The target is a PduT-like ethanolamine utilization protein from Bacillota.

Target sequence: MFRALAIVELNSIAKGMEVADIMIKTSYVEVLTIKHICPGKFMIILNGDVEELNEAVKVIIDLGGKSLIGSYVIPNIHEEIVRALNKRVICNSYDAIGIMEVSSVTMGIVSLDKALKSGTVKLVKLVLGNGIGGKSYYVLTGSVSSVEEALKSAENVIEGKKLINKVIIPSPSEELLKSVF

Starting minibinder sequence: MPLLRLQGWEYTPEQTRILLDMLRAQLARRGKRVVVRDDDEYYVVNERGEETPLDDEVASFRQ

In silico complex, binder last:
């Protein structure tokens, strides 16, 4: 059983690099992802025991100061999300796909975790930040009804107007699927 | 308080305070505590009373 995930966004690339380097050097938690994202933001993703993650996030908040945009801790993060952040995802079924497009990385990951915890869908693709204007999107697969339920659950936890689009494609074409991988 | 020095880098007073609070909490969960000795350096004391320089302890986190 694996622990928690923390997402931190900063509005300074240089401060973000400094803070990330400090955390890599001084903390037990794993720094899973470090990258700059458009527009001019920096993202740090941490993975570890929830108590140690909460302490690490407090440090990041203090060190980041005015550059901190926000932080979020997801307890009992779904393992498919951790795999997708480090490795390519392999899809076994294409009965239907659901596509969720979210205006922030944090709400993308939070809503994806909610969708996957329904237990009825599988993650096909997760794209965070750079190359898509600081947005995120993900692709889920399952039966049409399972995808509908998962995306509804995900939509319910998305704060404000951060949902850009939600799309369900039954029996997706082979050409589209080749593009999604 | 002495400034934290790890892996060839010396931290500011503010960074030192923040990082020491975190390190003390993490090490306490592992039965270890951080002390300052007469040389104004930080050491980690384990449950058996053995001491290790804090820098060496922190370097081991990634092994």
């Amino acid at each position: 059983m694996f622990r928690a995930l923390a997402i931190v966004e900063l509005n300074s690339i240089a401060k973000g690099m400094e803070v990330a380097d400090i955390m890599i050097k001084t903390s037990y938690v794993e720094v899973l992802t470090i990258k700059h994202i458009c527009p001019g933001k920096f993202m740090i993703i941490l993975n570890g025991d929830v108590e140690e993650l909460n302490e690490a996030v407090k440090v990041i908040i203090d060190l980041g100061g005015k550059s901190l945009i926000g932080s979020y801790v997801i307890p009992n993060i779904h393992e498919e999300i951790v795999r997708a952040l480090n490795k390519r995802v392999i899809c076994n079924s294409y009965d239907a796909i659901g596509i969720m497009e979210v205006s922030s990385v944090t709400m993308g990951i939070v809503s994806l975790d909610k969708a996957l915890k329904s237990g009825t869908v599988k993650l096909v693709k997760l794209v965070l930040g750079n190359g898509i204007g600081g947005k995120s999107y993900y692709v889920l697969t399952g039966s049409v009804s399972s995808v509908e339920e998962a995306l509804k659950s995900a939509e319910n936890v998305i704060e404000g107007k951060k949902l850009i689009n939600k799309v369900i494609i039954p029996s997706p074409s082979e050409e589209l699927l080749k593009s999604v991988f | 308080m002495p400034l934290l020095r790890l892996q060839g880098w010396e931290y500011t007073p503010e960074q030192t305070r923040i990082l020491l609070d975190m390190l003390r909490a993490q090490l306490a969960r592992r039965g270890k505590r951080v002390v300052v000795r007469d040389d104004d350096e930080y050491y980690v004391v384990n449950e058996r009373g053995e001491e290790t320089p804090l820098d060496d302890e922190v370097a081991s986190f990634r092994q």

All structures and binding outcomes here are computed predictions, not measurements.

## Variant 1: W9Q/I18V/Q26M

The binder's loop residue W9 has no steady target contact. On helix 1, I18 rests against target V59, D62 and L63, while Q26 hydrogen-bonds to target S27 and the Y28 backbone. If W9Q/I18V/Q26M is tested, it is expected to come out ahead of the start, so it becomes the parent sequence.

Q9 now hydrogen-bonds to target K25, V18 keeps target D62 and L63, and M26 lies across target S27, Y28 and E52. The new bond or the methionine packing may help, but neither is isolated.

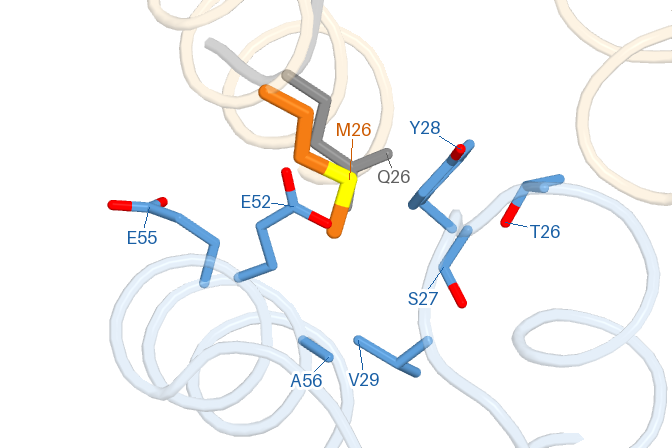
Q26M near target S27, Y28 and E52, with the old side chain gray, the new one orange and target residues blue. These views use one predicted model apiece and draw its polar contacts as dashes; a bond that most other predictions lack is treated as absent in the text.

## Variant 2: Q9V/R29K/R62F

Binder Q9 bonds to target K25, R29 on helix 1 pairs with target E51, and R62 on helix 2 grazes target I24 and K25. In models of the complex, this variant binds far less favorably than the parent sequence and is dropped. No reliable binding arrangement emerges, perhaps partly because valine cannot replace the glutamine's hydrogen bond.

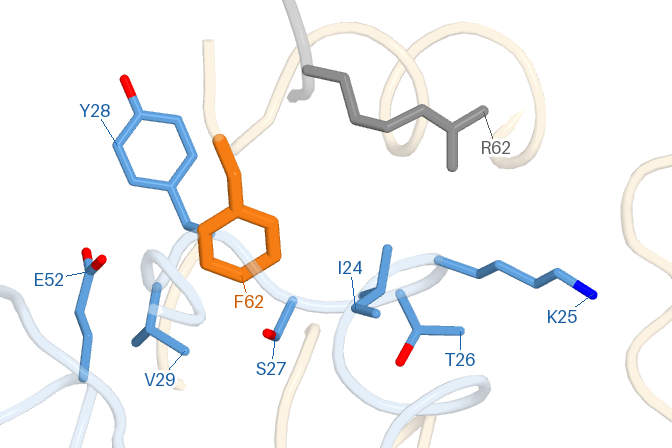
R62F near target I24 and K25, with the variant overlaid on the parent's pose.

## Variant 3: D21E/M22Y/L23F

On binder helix 1, D21 has no steady partner, M22 contacts target M23, T26, S27, E55 and V59, and L23 brushes target T26. The predicted binding call is an improvement, and this becomes the parent sequence.

Y22 retains much of that packing and hydrogen-bonds to the target's Y28 backbone, while F23 settles against target T26. The aromatic rings plausibly outweigh the cost of placing E21 near the similarly charged target D62.

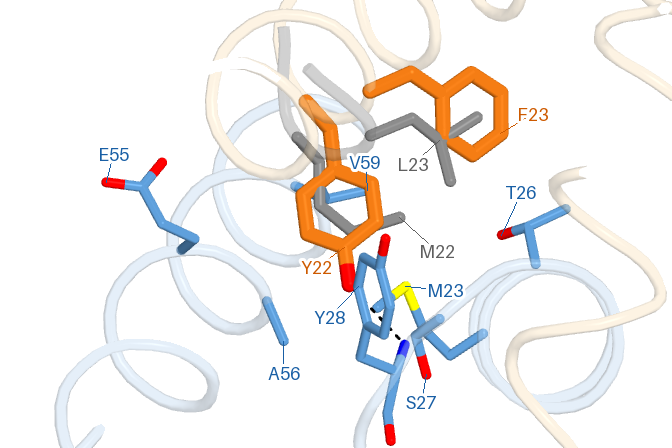
M22Y/L23F beside target T26, S27, Y28 and V59.

## Variant 4: L6Y/Y11M/E14D

Binder loop residues L6 and Y11 skim target T26, with Y11 also near target I22 and K25. E14 on helix 1 just reaches target D62. Following L6Y/Y11M/E14D, the binder is predicted to bind far more weakly, so the parent sequence stays. The complex cannot be modelled confidently, which such faint original contacts do not explain.

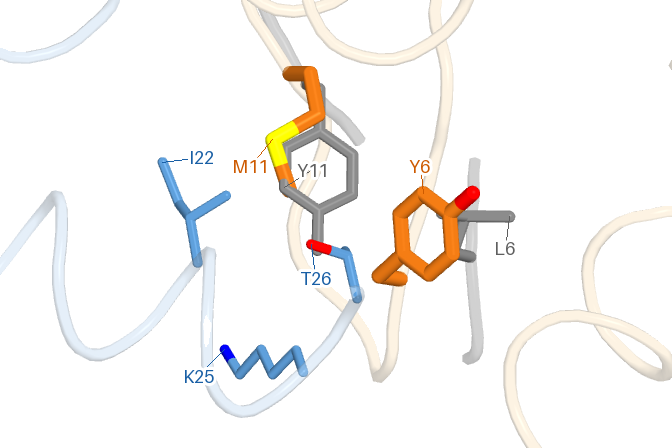
L6Y/Y11M near target I22, K25 and T26.

## Variant 5: L19E/R30E/R62K

On binder helix 1, L19 covers target I22 and T26, while R30 leans on target Y28 and forms a salt bridge with target E52. R62 makes only glancing contacts. The substitutions greatly reduce predicted affinity and are discarded.

No dependable pose is found. Likely liabilities are a charge against the nonpolar target I22 and an acid facing target E52.

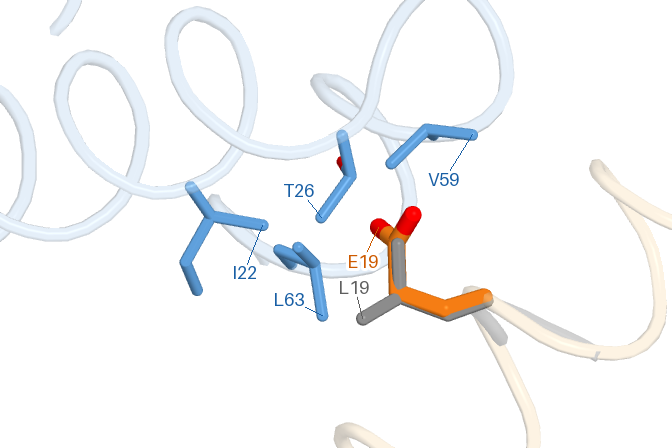
L19E near target I22 and T26, with the variant superimposed on the parent's pose.

## Variant 6: F61L

Binder F61, on helix 2, sits against target Y28. If F61L is tested, the prediction puts it far ahead of the parent sequence, which it replaces.

L61 keeps that contact, while binder Y22 gains a hydrogen bond to target S27 and packing against target Y28 and A56. This lone mutation earns the credit, though its effect looks indirect: the smaller side chain may let helix 1 seat more snugly.

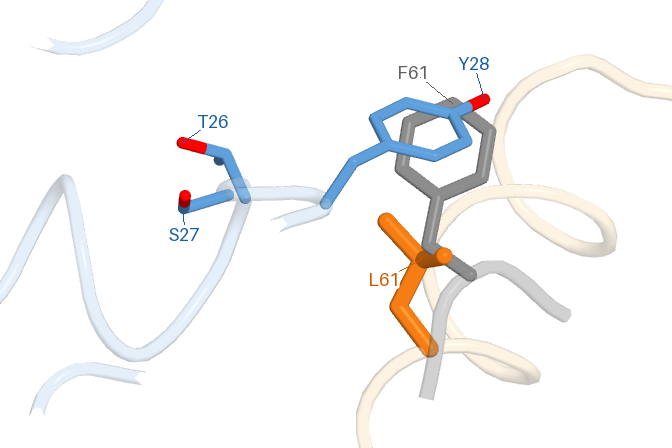
F61L beside target T26, S27 and Y28.

## Variant 7: L6R/Y11W/Y22I

Binder L6 and Y11 touch the target lightly, whereas Y22 bonds to target S27 and the Y28 backbone and contacts target E55, A56 and V59. In the modelled complex, this variant binds far less favorably and is not kept.

Its placement is uncertain. Isoleucine has neither tyrosine's reach nor its hydroxyl, a plausible cause, although the loop mutations may contribute.

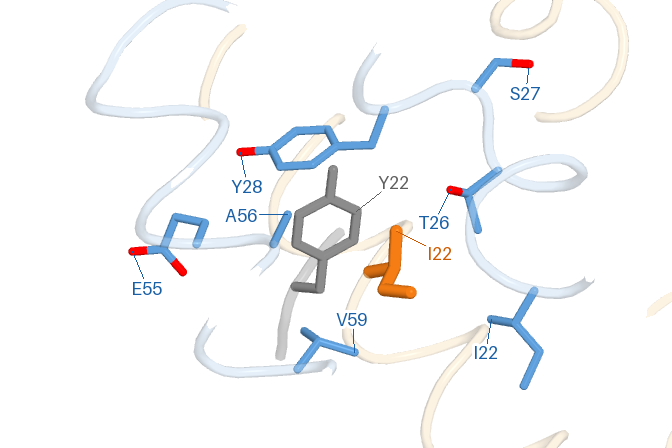
Y22I near target S27, Y28, A56 and V59.

## Variant 8: L19P/L61M/R62Q

Binder L19 contacts target I22 and T26, L61 meets target Y28, and R62 lies along target K25. The computed call is greatly weakened binding, so the parent sequence stands. No convincing complex forms. Proline tends to disrupt helices, making L19P the natural suspect, but it is not tried alone.

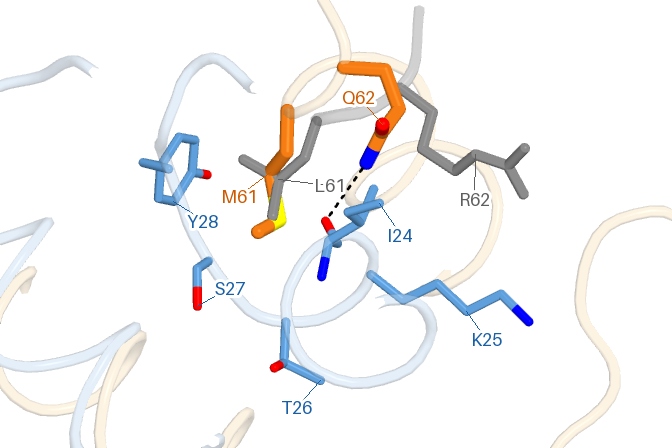
L61M/R62Q near target K25 and Y28.

## Variant 9: F23S

Binder F23 spans target T26 and Y28. Following F23S, the binder is expected to bind much more weakly, and phenylalanine stays.

S23 only grazes target Y28. Binder R30 and helix 2 residue E57 lose their contacts with that tyrosine, although L27 gains one. This single mutation suggests that a large nonpolar side chain here both covers the target and steadies neighbouring contacts.

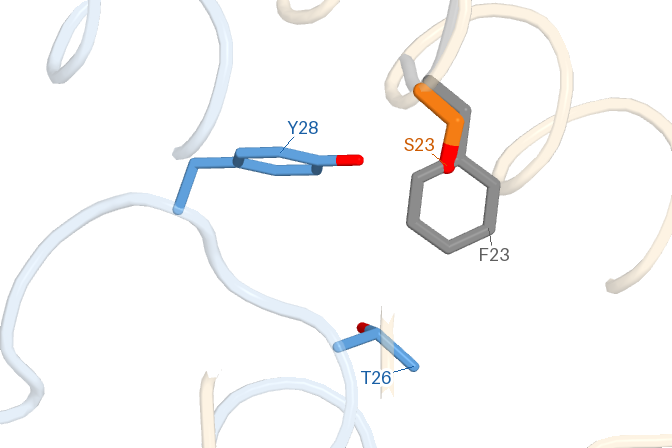
F23S beside target T26 and Y28.

## Variant 10: L27F/R30Y/R62E

Binder L27, on helix 1, brushes target Y28, R30 engages target Y28 and E52, and R62 contacts target K25. These substitutions sharply reduce predicted affinity and are left behind.

F27 and Y30 make only marginal contacts, and E62 has no steady one. Losing the R30 salt bridge and the bond from binder Y22 to target S27 probably contributes.

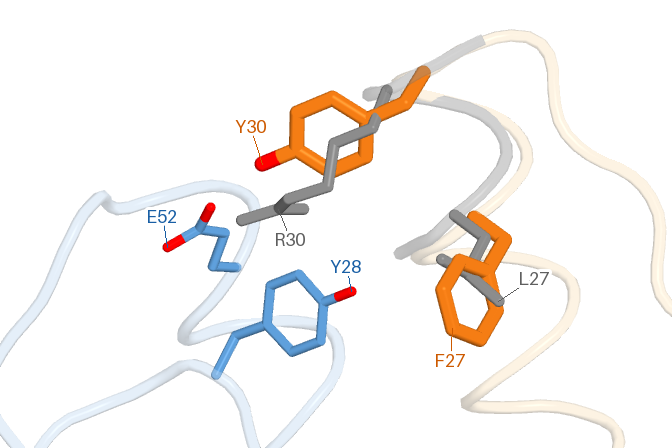
L27F/R30Y near target Y28 and E52.

## Variant 11: Q9R/A25R/L61F

Binder Q9 bonds to target K25, A25 on helix 1 skims target E55, and L61 meets target Y28. If tested, this variant is predicted to finish far behind the parent sequence, which is retained.

R9 and R25 form salt bridges with target D21 and E55 respectively, but R9 also approaches the positive target K25. With F61 restored, binder Y22 loses the contacts it gained in variant 6, supporting the idea that phenylalanine at 61 hinders seating.

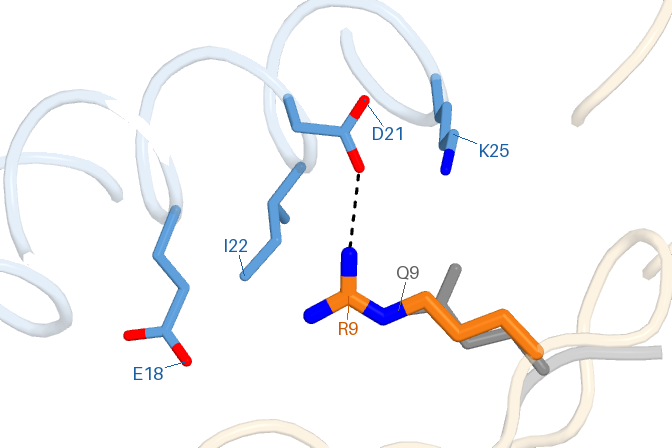
Q9R near target D21 and K25.

## Variant 12: Y22M/F23L/M26Q

Binder Y22, F23 and M26 all contact target Y28, with M26 also reaching target E52 and E55. Modelled with these starting residues restored, the variant binds far less favorably and is set aside.

M22 packs broadly but lacks the tyrosine's hydrogen bonds, and L23 scarcely reaches target T26. Q26 adds bonds to the target backbone at Y28 and E52, apparently too little compensation.

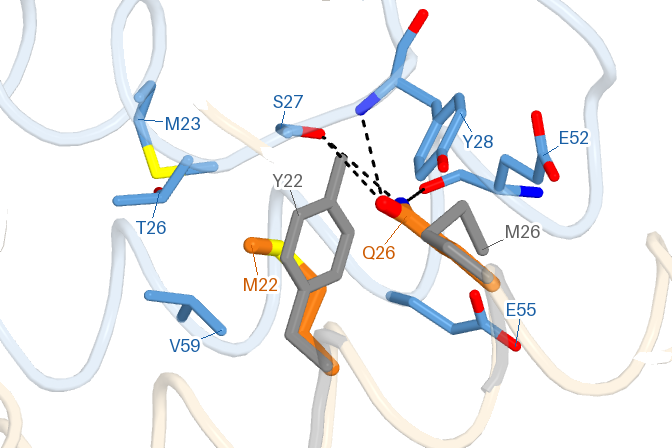
Y22M/M26Q near target S27, Y28 and E52, with the parent binder overlaid on the new pose.

## Variant 13: Q15D/E57Q/L61G

Binder Q15, on helix 1, rests against target I22 and L63. E57 hydrogen-bonds to target Y28, which L61 also touches. The predicted call is much weaker binding, leaving the parent sequence in place.

There is no trustworthy pose to inspect. Aspartate may suit its nonpolar neighbours poorly, while glycine removes a packing side chain and could loosen helix 2.

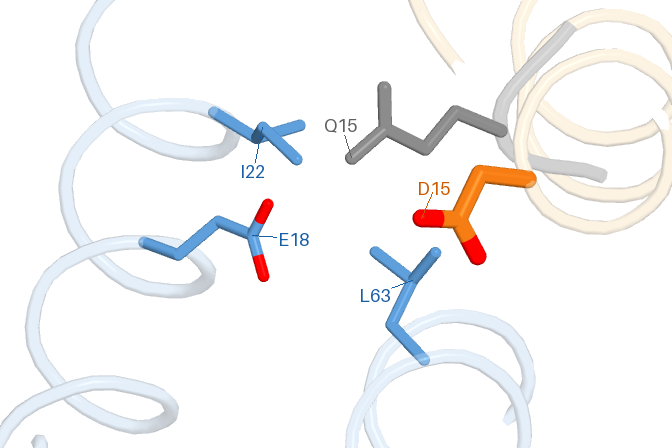
Q15D near target E18, I22 and L63.

## Variant 14: V18A/M26R/E41A

Binder V18 contacts target V59, D62 and L63, and M26 contacts target Y28, E52 and E55. E41, on strand 2, has no steady partner. Following these mutations, predicted binding is far weaker, so none is kept.

A18 loses target V59, R26 gains a salt bridge with target E52 but loses target E55, and A41 remains uninvolved. Lost packing may outweigh the added charge pair.

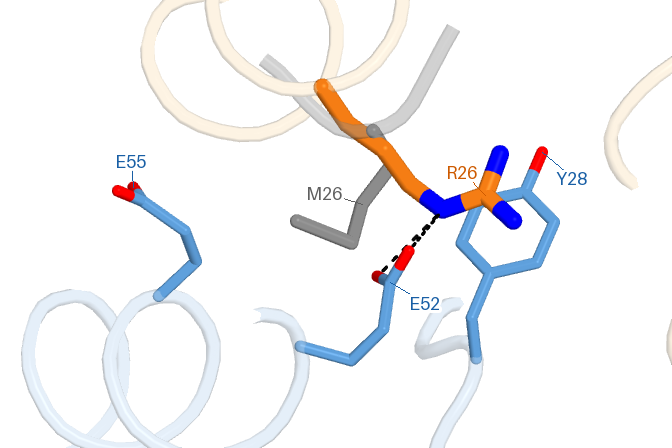
M26R beside target Y28, E52 and E55.

## Variant 15: F23L/L27I/R62K

Binder F23 covers target T26 and Y28, L27 grazes target Y28, and R62 rests on target K25. The substitutions reduce predicted affinity, and the parent sequence holds.

I27 and K62 keep similar contacts, while L23 retains target Y28 but loses T26. The decline is milder than with F23S, consistent with leucine partly replacing the ring.

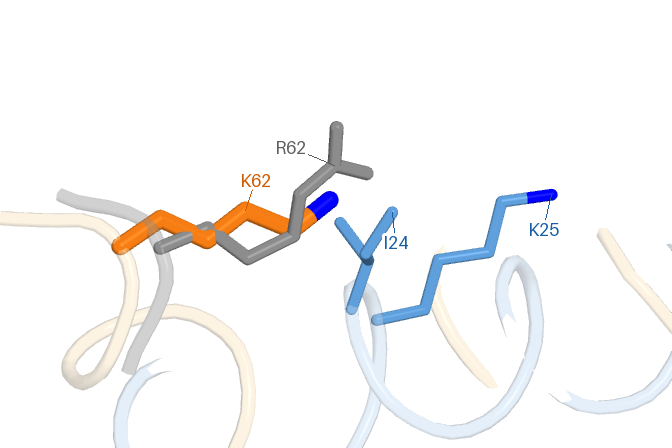
R62K beside target I24 and K25.

## Variant 16: Y22F/R29G/E57W

Binder Y22 bonds to target S27 and the Y28 backbone, R29 pairs with target D49, E51 and E52, and E57 bonds to target Y28. In models, this variant binds far less favorably and is dropped. Its position on the target is unresolved, plausibly because it removes the groups behind all those polar contacts at once.

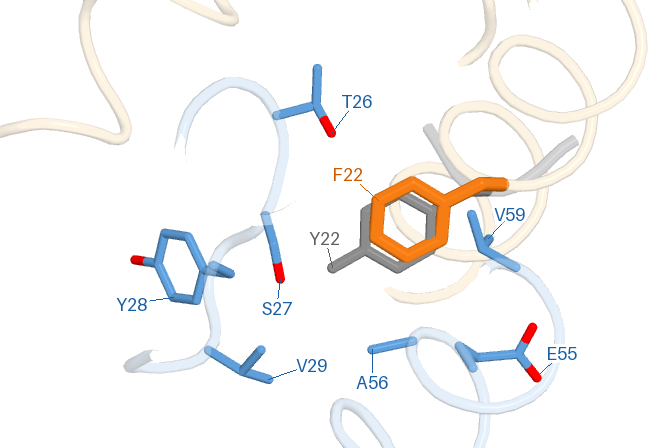
Y22F near target S27, Y28 and V59.

## What the predictions favor

The best design is variant 6, which carries W9Q/I18V/D21E/M22Y/L23F/Q26M/F61L and is predicted to bind far better than the start.

Final sequence: MPLLRLQGQEYTPEQTRVLLEYFRAMLARRGKRVVVRDDDEYYVVNERGEETPLDDEVASLRQ

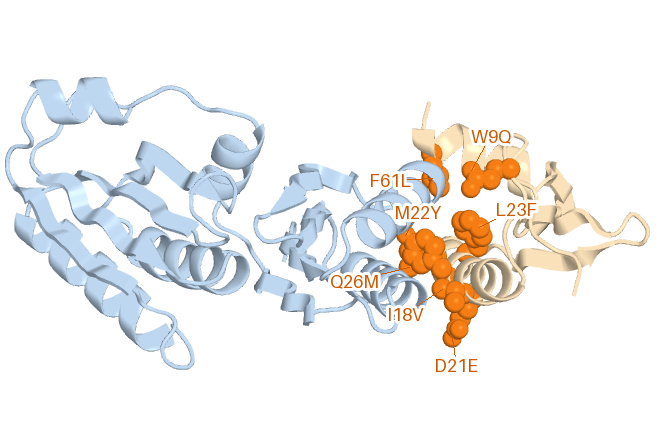
The final complex, with the target pale blue, the binder pale orange and side chains that differ from the start as orange spheres.

The predictions favor surrounding the target's T26, S27 and Y28 with a hydrogen-bonding tyrosine at binder position 22, phenylalanine at 23, methionine at 26, a hydrogen-bonding glutamate at 57 and leucine at 61. On one side, binder Q15, V18 and L19 cover target I22, V59 and L63, with Q9 bonding to target K25. On the other, binder R29 and R30 complement the acidic target D49, E51 and E52.

The models disfavor a small polar residue at binder position 23 and phenylalanine at 61, the only effects isolated by single mutations. More tentatively, they argue against acids at 15, 19 or 30, proline within helix 1, removing the hydroxyl at 22, and adding salt bridges at the expense of close packing.